# Redesigning an antibody Fv against a ZZ-type domain-containing protein

The target was a ZZ-type domain-containing protein from Xanthomonadaceae: MRHAQVPVFPCDICGTRCKAGAGVHGFQRIPGYDLIVCRNCFQTNHDGWAPMHEEAFENHLALKDIRLPARNAQGWYPREP

The starting Fv, numbered sequentially along each chain, was: VH: QVQLVQSGAEVKKPGSSVKVSCKASGGSIRNLIISWVRQAPGQGLEWMGWILPVKGAANYAQKFQGRVIITADESSNTAYMELNSLKSEDTAVYYCAKQLVVYIGDDDGYYTFILNIWGQGTMVTVSS VL: DIVLTQTPLSLPVSLGDQASISCRSSQSLQDSKENSRLHWYLQKPGQSPKLLIYKLSERASGVPDRFSGSGSGTDFTLKISRVEAEDLGVYFCSQSERDGRLTFGAGTKLELK

Folding the sequences together gives this model.
Amino acid sequence: MRHAQVPVFPCDICGTRCKAGAGVHGFQRIPGYDLIVCRNCFQTNHDGWAPMHEEAFENHLALKDIRLPARNAQGWYPREP
Amino acid sequence: QVQLVQSGAEVKKPGSSVKVSCKASGGSIRNLIISWVRQAPGQGLEWMGWILPVKGAANYAQKFQGRVIITADESSNTAYMELNSLKSEDTAVYYCAKQLVVYIGDDDGYYTFILNIWGQGTMVTVSS
Amino acid sequence: DIVLTQTPLSLPVSLGDQASISCRSSQSLQDSKENSRLHWYLQKPGQSPKLLIYKLSERASGVPDRFSGSGSGTDFTLKISRVEAEDLGVYFCSQSERDGRLTFGAGTKLELK
Repeated sequence: MRHAQVPVFPCDICGTRCKAGAGVHGFQRIPGYDLIVCRNCFQTNHDGWAPMHEEAFENHLALKDIRLPARNAQGWYPREP
Repeated sequence: QVQLVQSGAEVKKPGSSVKVSCKASGGSIRNLIISWVRQAPGQGLEWMGWILPVKGAANYAQKFQGRVIITADESSNTAYMELNSLKSEDTAVYYCAKQLVVYIGDDDGYYTFILNIWGQGTMVTVSS
Repeated sequence: DIVLTQTPLSLPVSLGDQASISCRSSQSLQDSKENSRLHWYLQKPGQSPKLLIYKLSERASGVPDRFSGSGSGTDFTLKISRVEAEDLGVYFCSQSERDGRLTFGAGTKLELK
């Protein structure tokens, strides 16, 4: 049974609705970017944010006034700062 | 690659409201910043506000604060601009545009915004 | 709030002329590394505006090299080295604040004499 009044948050990258306390369907915080992402986005982007997600990532950081990180060796923004 | 197509022209009476739509194709609006800009006949461009749909966050120009409401419906991939309490001086072409962040350096934290893709515009005429 | 003042408001030209359009900001648009966040848009007759030049001097895709942007601090210039018929229209300078607010100059109409 789900907890009563479970908060729901859209994933900051893909927009999937995430439920607090929903196990594998919950969310993951990335505090250095002030990001809340679904677990699928967290797991599948372990080696950096894929190019299809770059605009979403850049828009989020700019509007949060968070410094854009250097790209990793693969040329992608790292998942964590 | 994203294209923006706006709703058709409207004729409105003073005191009424108008809601202009901006439908995106070729990509989701969810994580895009969508701005609204208007242009009165023979006049310049006037920024009205933006929305980032995934956050539900909007920012409005002071001139329009309290009269404009910018929203998005992610299921229809459409942004909306509603302008209330219409006056004859609100007669204008209303544009939606994709707002893009551009960075000046990799680690500087300096950035600016441009409008790189524009809708075709929607003429709104306010007359008695 | 930053005000952008364009001069002239109307610029009559002959085809083949060099054209020069000025934009002045009420505050510096230069960052700490001497870059400028000043952009230019062109609106051809009957069309939506289109990005022409961004970050002072970077030409948007498909913009020919007869267009150049320059300036620093509060004073900026768009130059067209040889005006062609397709260049006619209204030119707007623009800037943005860090929270995504945009402002535009009043526009300069480039038109035939």

All structures and binding outcomes were computed predictions, not measurements.

## Candidate 1

Heavy-chain I33V and D106K were predicted to weaken binding, so the starting design remained the baseline. In CDR-H1, Ile33 had rested against target Asn59 and Leu63, while Asp106 in CDR-H3 grazed target Leu68. The variant could not be placed reliably, leaving the cause unresolved.

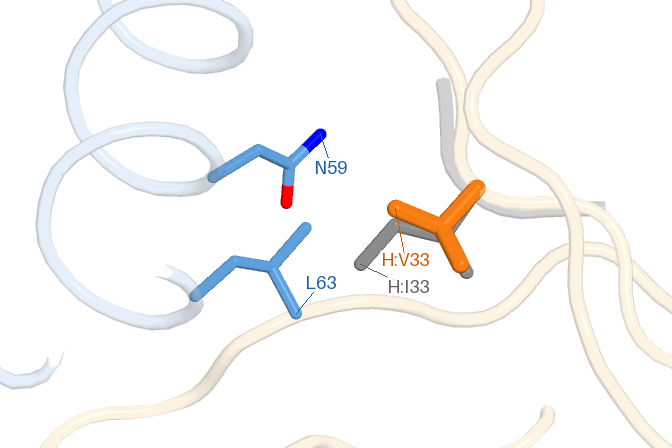
Heavy-chain I33V, with the old side chain gray, the new one orange, and target Asn59 and Leu63 blue. Dashes in these pictures mark polar contacts in a single prediction; the text counts only contacts that most of the models share.

## Candidate 2

With heavy-chain Y111H, predicted binding rose sharply, setting a new baseline. This CDR-H3 histidine kept tyrosine's packing against target Ala62 and the hydrogen bond to its backbone, but lost the bond to target Asp65. The contacts did not explain the gain; perhaps the smaller ring fitted more easily.

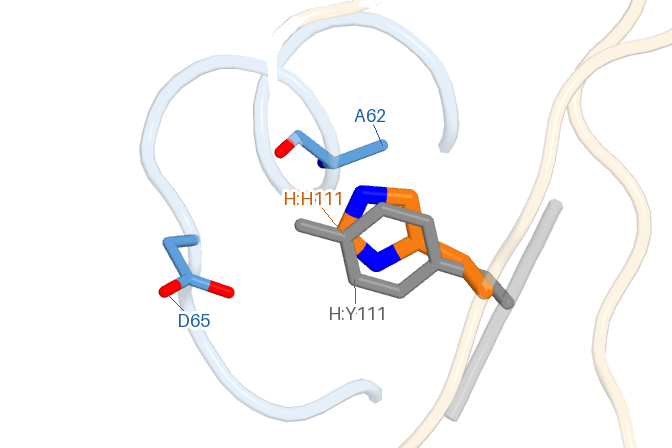
Heavy-chain Y111H beside target Ala62 and Asp65.

## Candidate 3

Built from that baseline, light-chain R98S was modelled as neither stronger nor weaker and was set aside. Serine gave up the CDR-L3 salt bridge to target Asp65, suggesting that this charge pair contributed little.

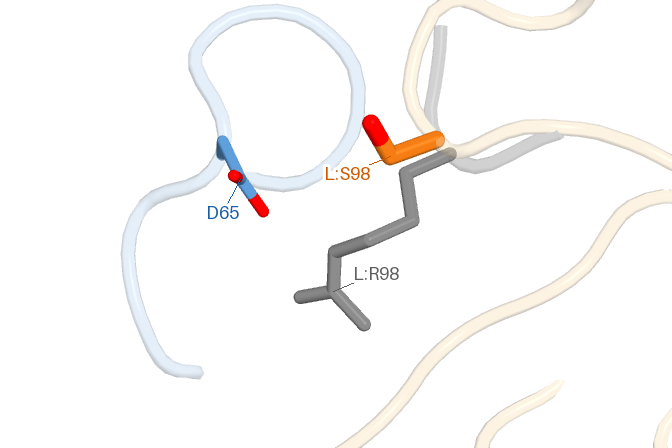
Light-chain R98S beside target Asp65.

## Candidate 4

Heavy-chain V54I with H111Y performed far worse than the baseline in the prediction and was dropped. In CDR-H2, Ile54 packed against target Pro10, Asp12 and Gly15, and in CDR-H3, Tyr111 regained its hydrogen bond to target Asp65. Given candidate 2, the returning tyrosine was the likelier cause.

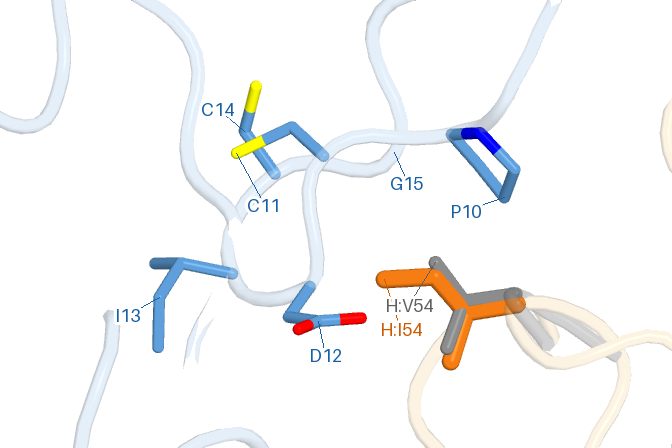
Heavy-chain V54I beside target Pro10 through Gly15.

## Candidate 5

Heavy-chain W50R and D107E were predicted to preserve affinity, and the baseline stood. Arginine in CDR-H2 lay against target Leu63 as tryptophan had, so an aromatic ring seemed unnecessary there. Glu107 in CDR-H3 hydrogen-bonded to target Arg67 through its own backbone.

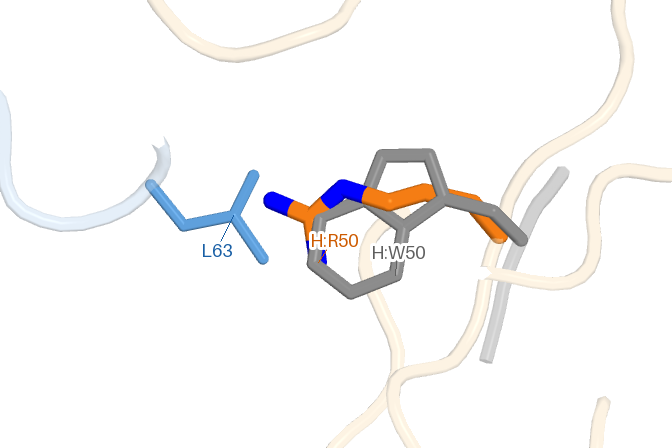
Heavy-chain W50R beside target Leu63.

## Candidate 6

For heavy-chain Y103W and Y110R, the computed verdict was improved binding, and both CDR-H3 substitutions entered the baseline. Tyr103 had lain against target Glu58 and Leu68. The larger tryptophan also covered target Leu61 and Ala62 and hydrogen-bonded to Glu58. Neither residue at heavy-chain position 110 made lasting contact, so tryptophan was the plausible contributor, although it was not tested alone.

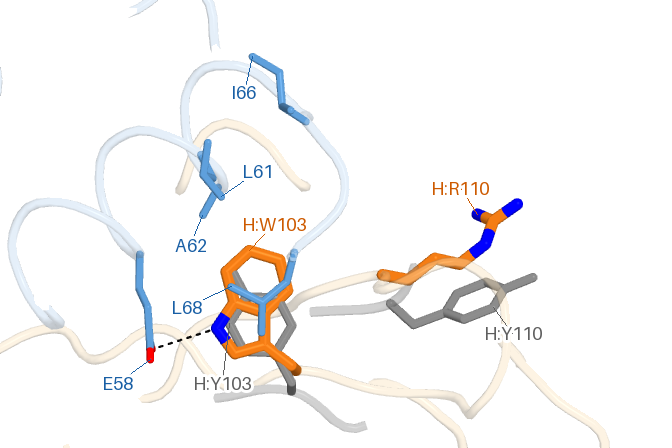
Heavy-chain Y103W and Y110R with target Glu58, Leu61, Ala62 and Leu68.

## Candidate 7

Heavy-chain I33T and D108R were expected to weaken binding and were discarded. Thr33 only brushed target Asn59, where isoleucine had packed. Arg108 in CDR-H3 gained hydrogen bonds to the backbone of target Leu68 and Pro69, but heavy-chain His111 lost its bond to target Ala62. As in candidate 1, shrinking heavy-chain Ile33 may have cost useful nonpolar packing.

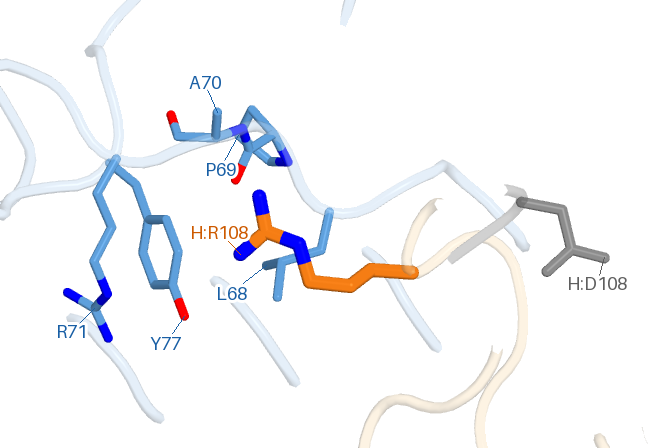
Heavy-chain D108R near target Leu68 and Pro69, with the old binder laid onto the new pose.

## Candidate 8

With heavy-chain W103N and D107Y, predicted binding fell steeply, and the baseline held. Asn103 still met target Leu68 but lost tryptophan's contacts with Glu58, Leu61 and Ala62. Tyr107 gave up only a faint touch on target Arg67, so removing the broad ring from the target helix probably did most of the damage.

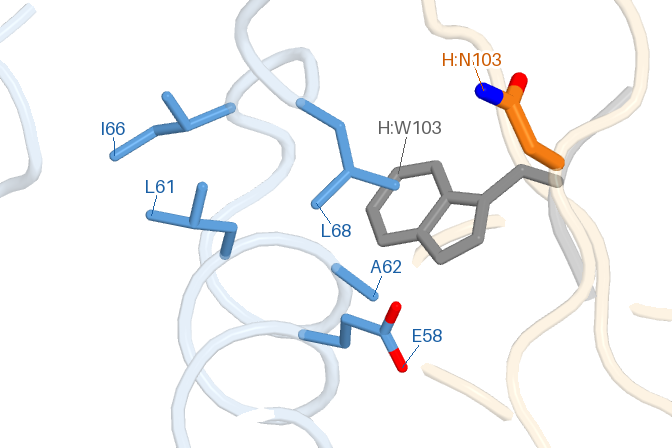
Heavy-chain W103N with target Glu58, Leu61, Ala62 and Leu68.

## Candidate 9

The variant carrying heavy-chain N31V and D107K was modelled as neither stronger nor weaker and was not kept. In CDR-H1, valine preserved asparagine's packing against target Ala56 and its backbone hydrogen bond to target Asn59. The backbone of heavy-chain Lys107 bonded to target Arg67, an interaction requiring no particular side-chain charge.

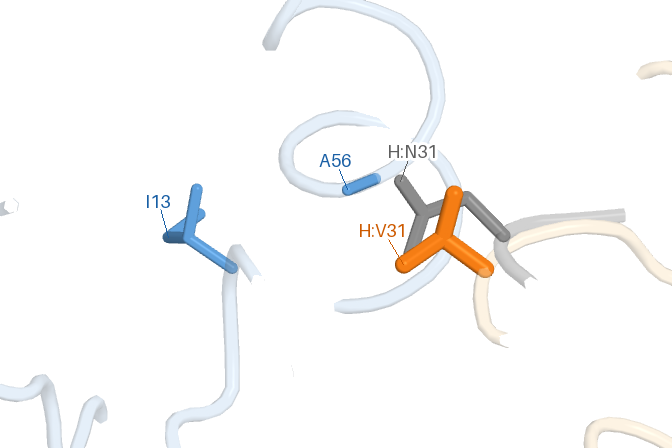
Heavy-chain N31V beside target Ile13 and Ala56.

## Candidate 10

Heavy-chain L32I with H111A performed on par with the baseline in the prediction and did not replace it. Ile32 in CDR-H1 packed more closely against target Glu55. Heavy-chain Ala111 still met target Ala62, but without histidine's hydrogen bond or its contact with target Asp65. Avoiding tyrosine's bulk may have mattered more than those interactions.

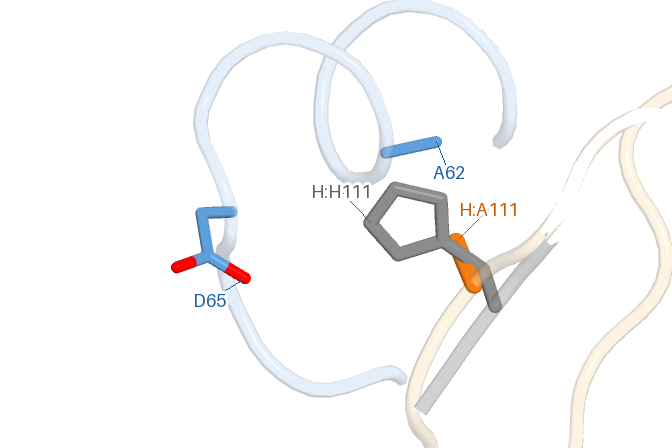
Heavy-chain H111A beside target Ala62 and Asp65.

## Candidate 11

Heavy-chain L32M was predicted to preserve affinity, leaving the baseline in place. Like leucine, methionine only skimmed target Glu55, consistent with a peripheral position that accepted several nonpolar shapes.

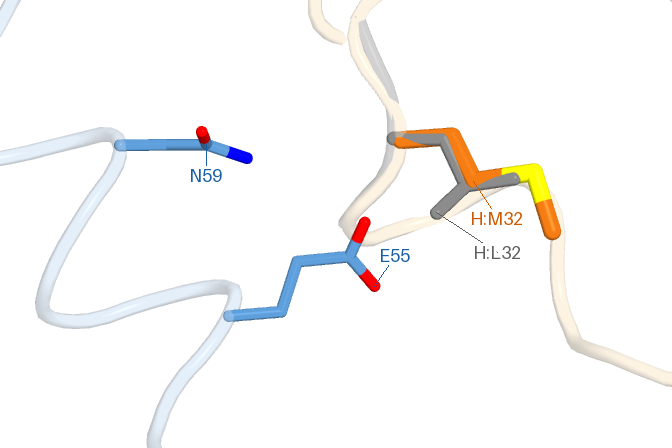
Heavy-chain L32M beside target Glu55 and Asn59.

## Candidate 12

For heavy-chain N31P and light-chain R98K, the computed verdict was stronger binding, and both joined the baseline. Proline retained the contacts with target Ala56 and Asn59, and lysine the salt bridge to target Asp65. Heavy-chain Leu32 and Val54 gained packing against target Glu55 and Cys14, respectively. Proline may have steadied CDR-H1, but neither substitution was tested separately.

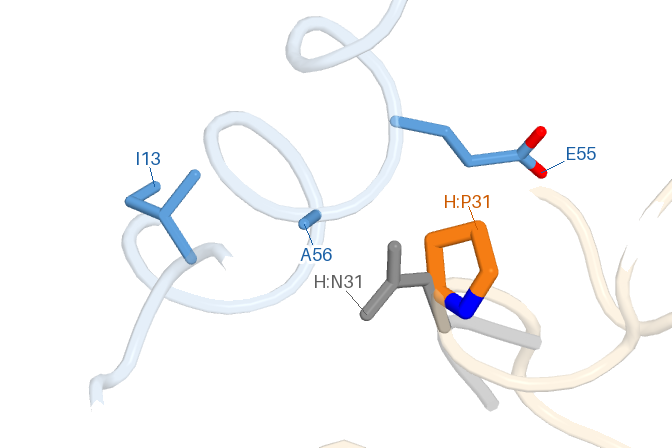
Heavy-chain N31P beside target Ile13, Glu55 and Ala56.

## Candidate 13

Heavy-chain D108L and light-chain K98N were expected to leave binding about unchanged and were not adopted. Leucine gained packing and a backbone-to-backbone hydrogen bond with target Leu68, while asparagine replaced the salt bridge to target Asp65 with a hydrogen bond. The effects may have been small or may have cancelled.

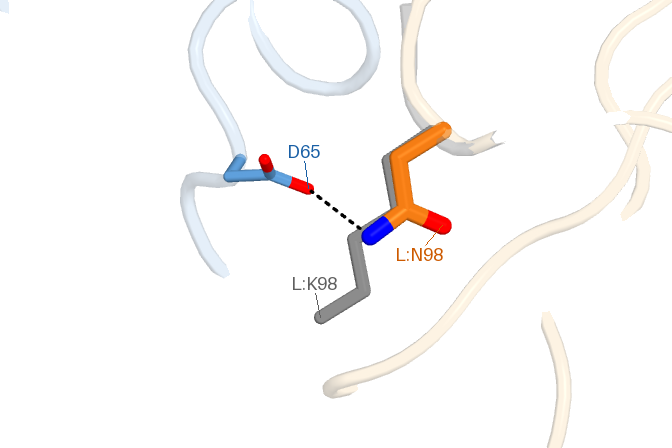
Light-chain K98N beside target Asp65.

## Candidate 14

With heavy-chain P31R and L52I, predicted binding went down, and neither was kept. Arginine hydrogen-bonded to target Ile13, Met52 and His53 but lost the backbone bond to target Asn59. Ile52 in CDR-H2 remained marginal, near target Leu63. The new bonds perhaps failed to repay the cost of ordering a long, charged side chain.

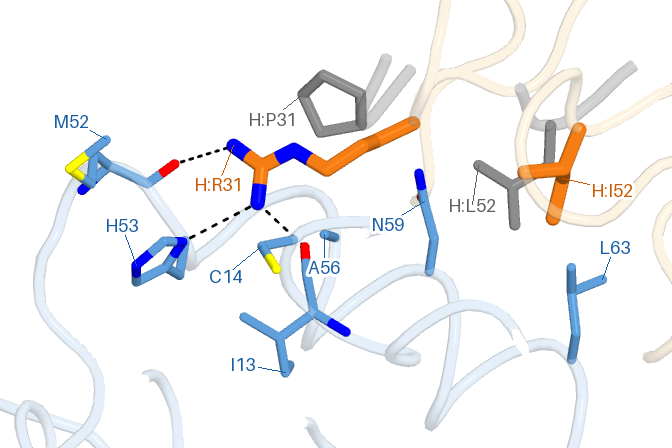
Heavy-chain P31R and L52I with target Ile13, Met52, His53, Asn59 and Leu63.

## Candidate 15

The variant with heavy-chain D106N and H111A was modelled as level with the baseline, which stayed. Asn106 made no lasting target contact, and Ala111 again kept only its packing against target Ala62. This supported the idea that a small side chain sufficed there.

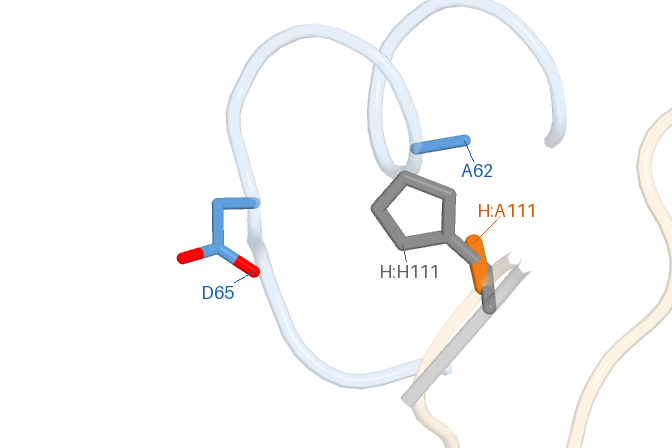
Heavy-chain H111A with target Ala62 and Asp65.

## Candidate 16

Heavy-chain P31K with light-chain K98N performed worse than the baseline in the prediction and was dropped. Lysine added hydrogen bonds to target Met52 and His53, while asparagine scarcely reached target Asp65. The parallel with candidate 14 pointed to the replacement of proline, although the lost salt bridge could also have contributed.

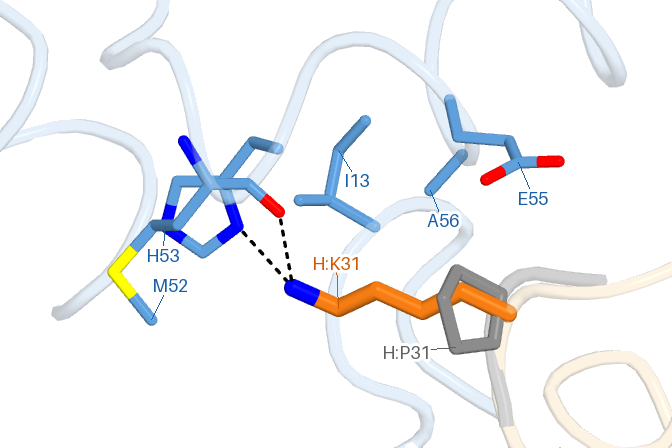
Heavy-chain P31K beside target Met52, His53 and Ala56.

## The final design

The best design combined heavy-chain N31P, Y103W, Y110R and Y111H with light-chain R98K: VH: QVQLVQSGAEVKKPGSSVKVSCKASGGSIRPLIISWVRQAPGQGLEWMGWILPVKGAANYAQKFQGRVIITADESSNTAYMELNSLKSEDTAVYYCAKQLVVWIGDDDGRHTFILNIWGQGTMVTVSS VL: DIVLTQTPLSLPVSLGDQASISCRSSQSLQDSKENSRLHWYLQKPGQSPKLLIYKLSERASGVPDRFSGSGSGTDFTLKISRVEAEDLGVYFCSQSEKDGRLTFGAGTKLELK

It was predicted to bind far better than the starting Fv, with a confidently modelled interface.

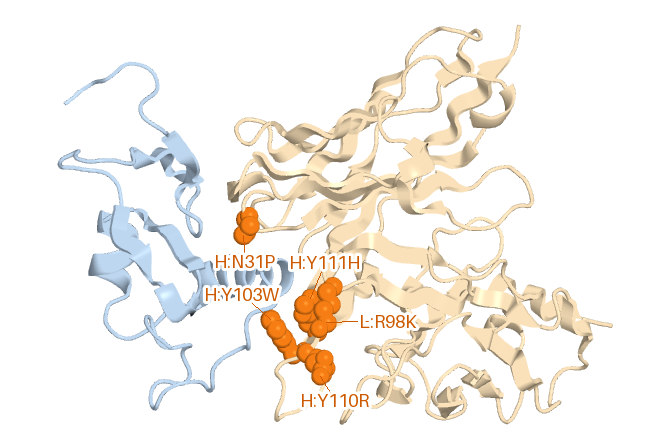
The final complex, with the target pale blue, the binder pale orange, and side chains that differ from the start as orange spheres.

## What this target wanted from a binder

The predictions favored covering the target helix from Glu55 to Leu63. In the heavy chain, this meant a broad aromatic at 103, histidine or perhaps alanine at 111, and a compact residue at 31, where proline appeared best. Heavy-chain Ile33 seemed worth keeping, although it was never changed alone.

Around that core, heavy-chain Lys55 and Lys98 formed salt bridges with target Asp12 and Glu55, respectively, but were never varied. Light-chain position 98, facing target Asp65, ended as lysine yet could tolerate losing its charge.

The predictions disfavored tyrosine at heavy-chain 111 most clearly. Paired substitutions also argued against a small polar residue at heavy-chain 103 and long, basic residues at heavy-chain 31. Extra hydrogen bonds alone were a poor guide, since several candidates gained them while losing predicted affinity.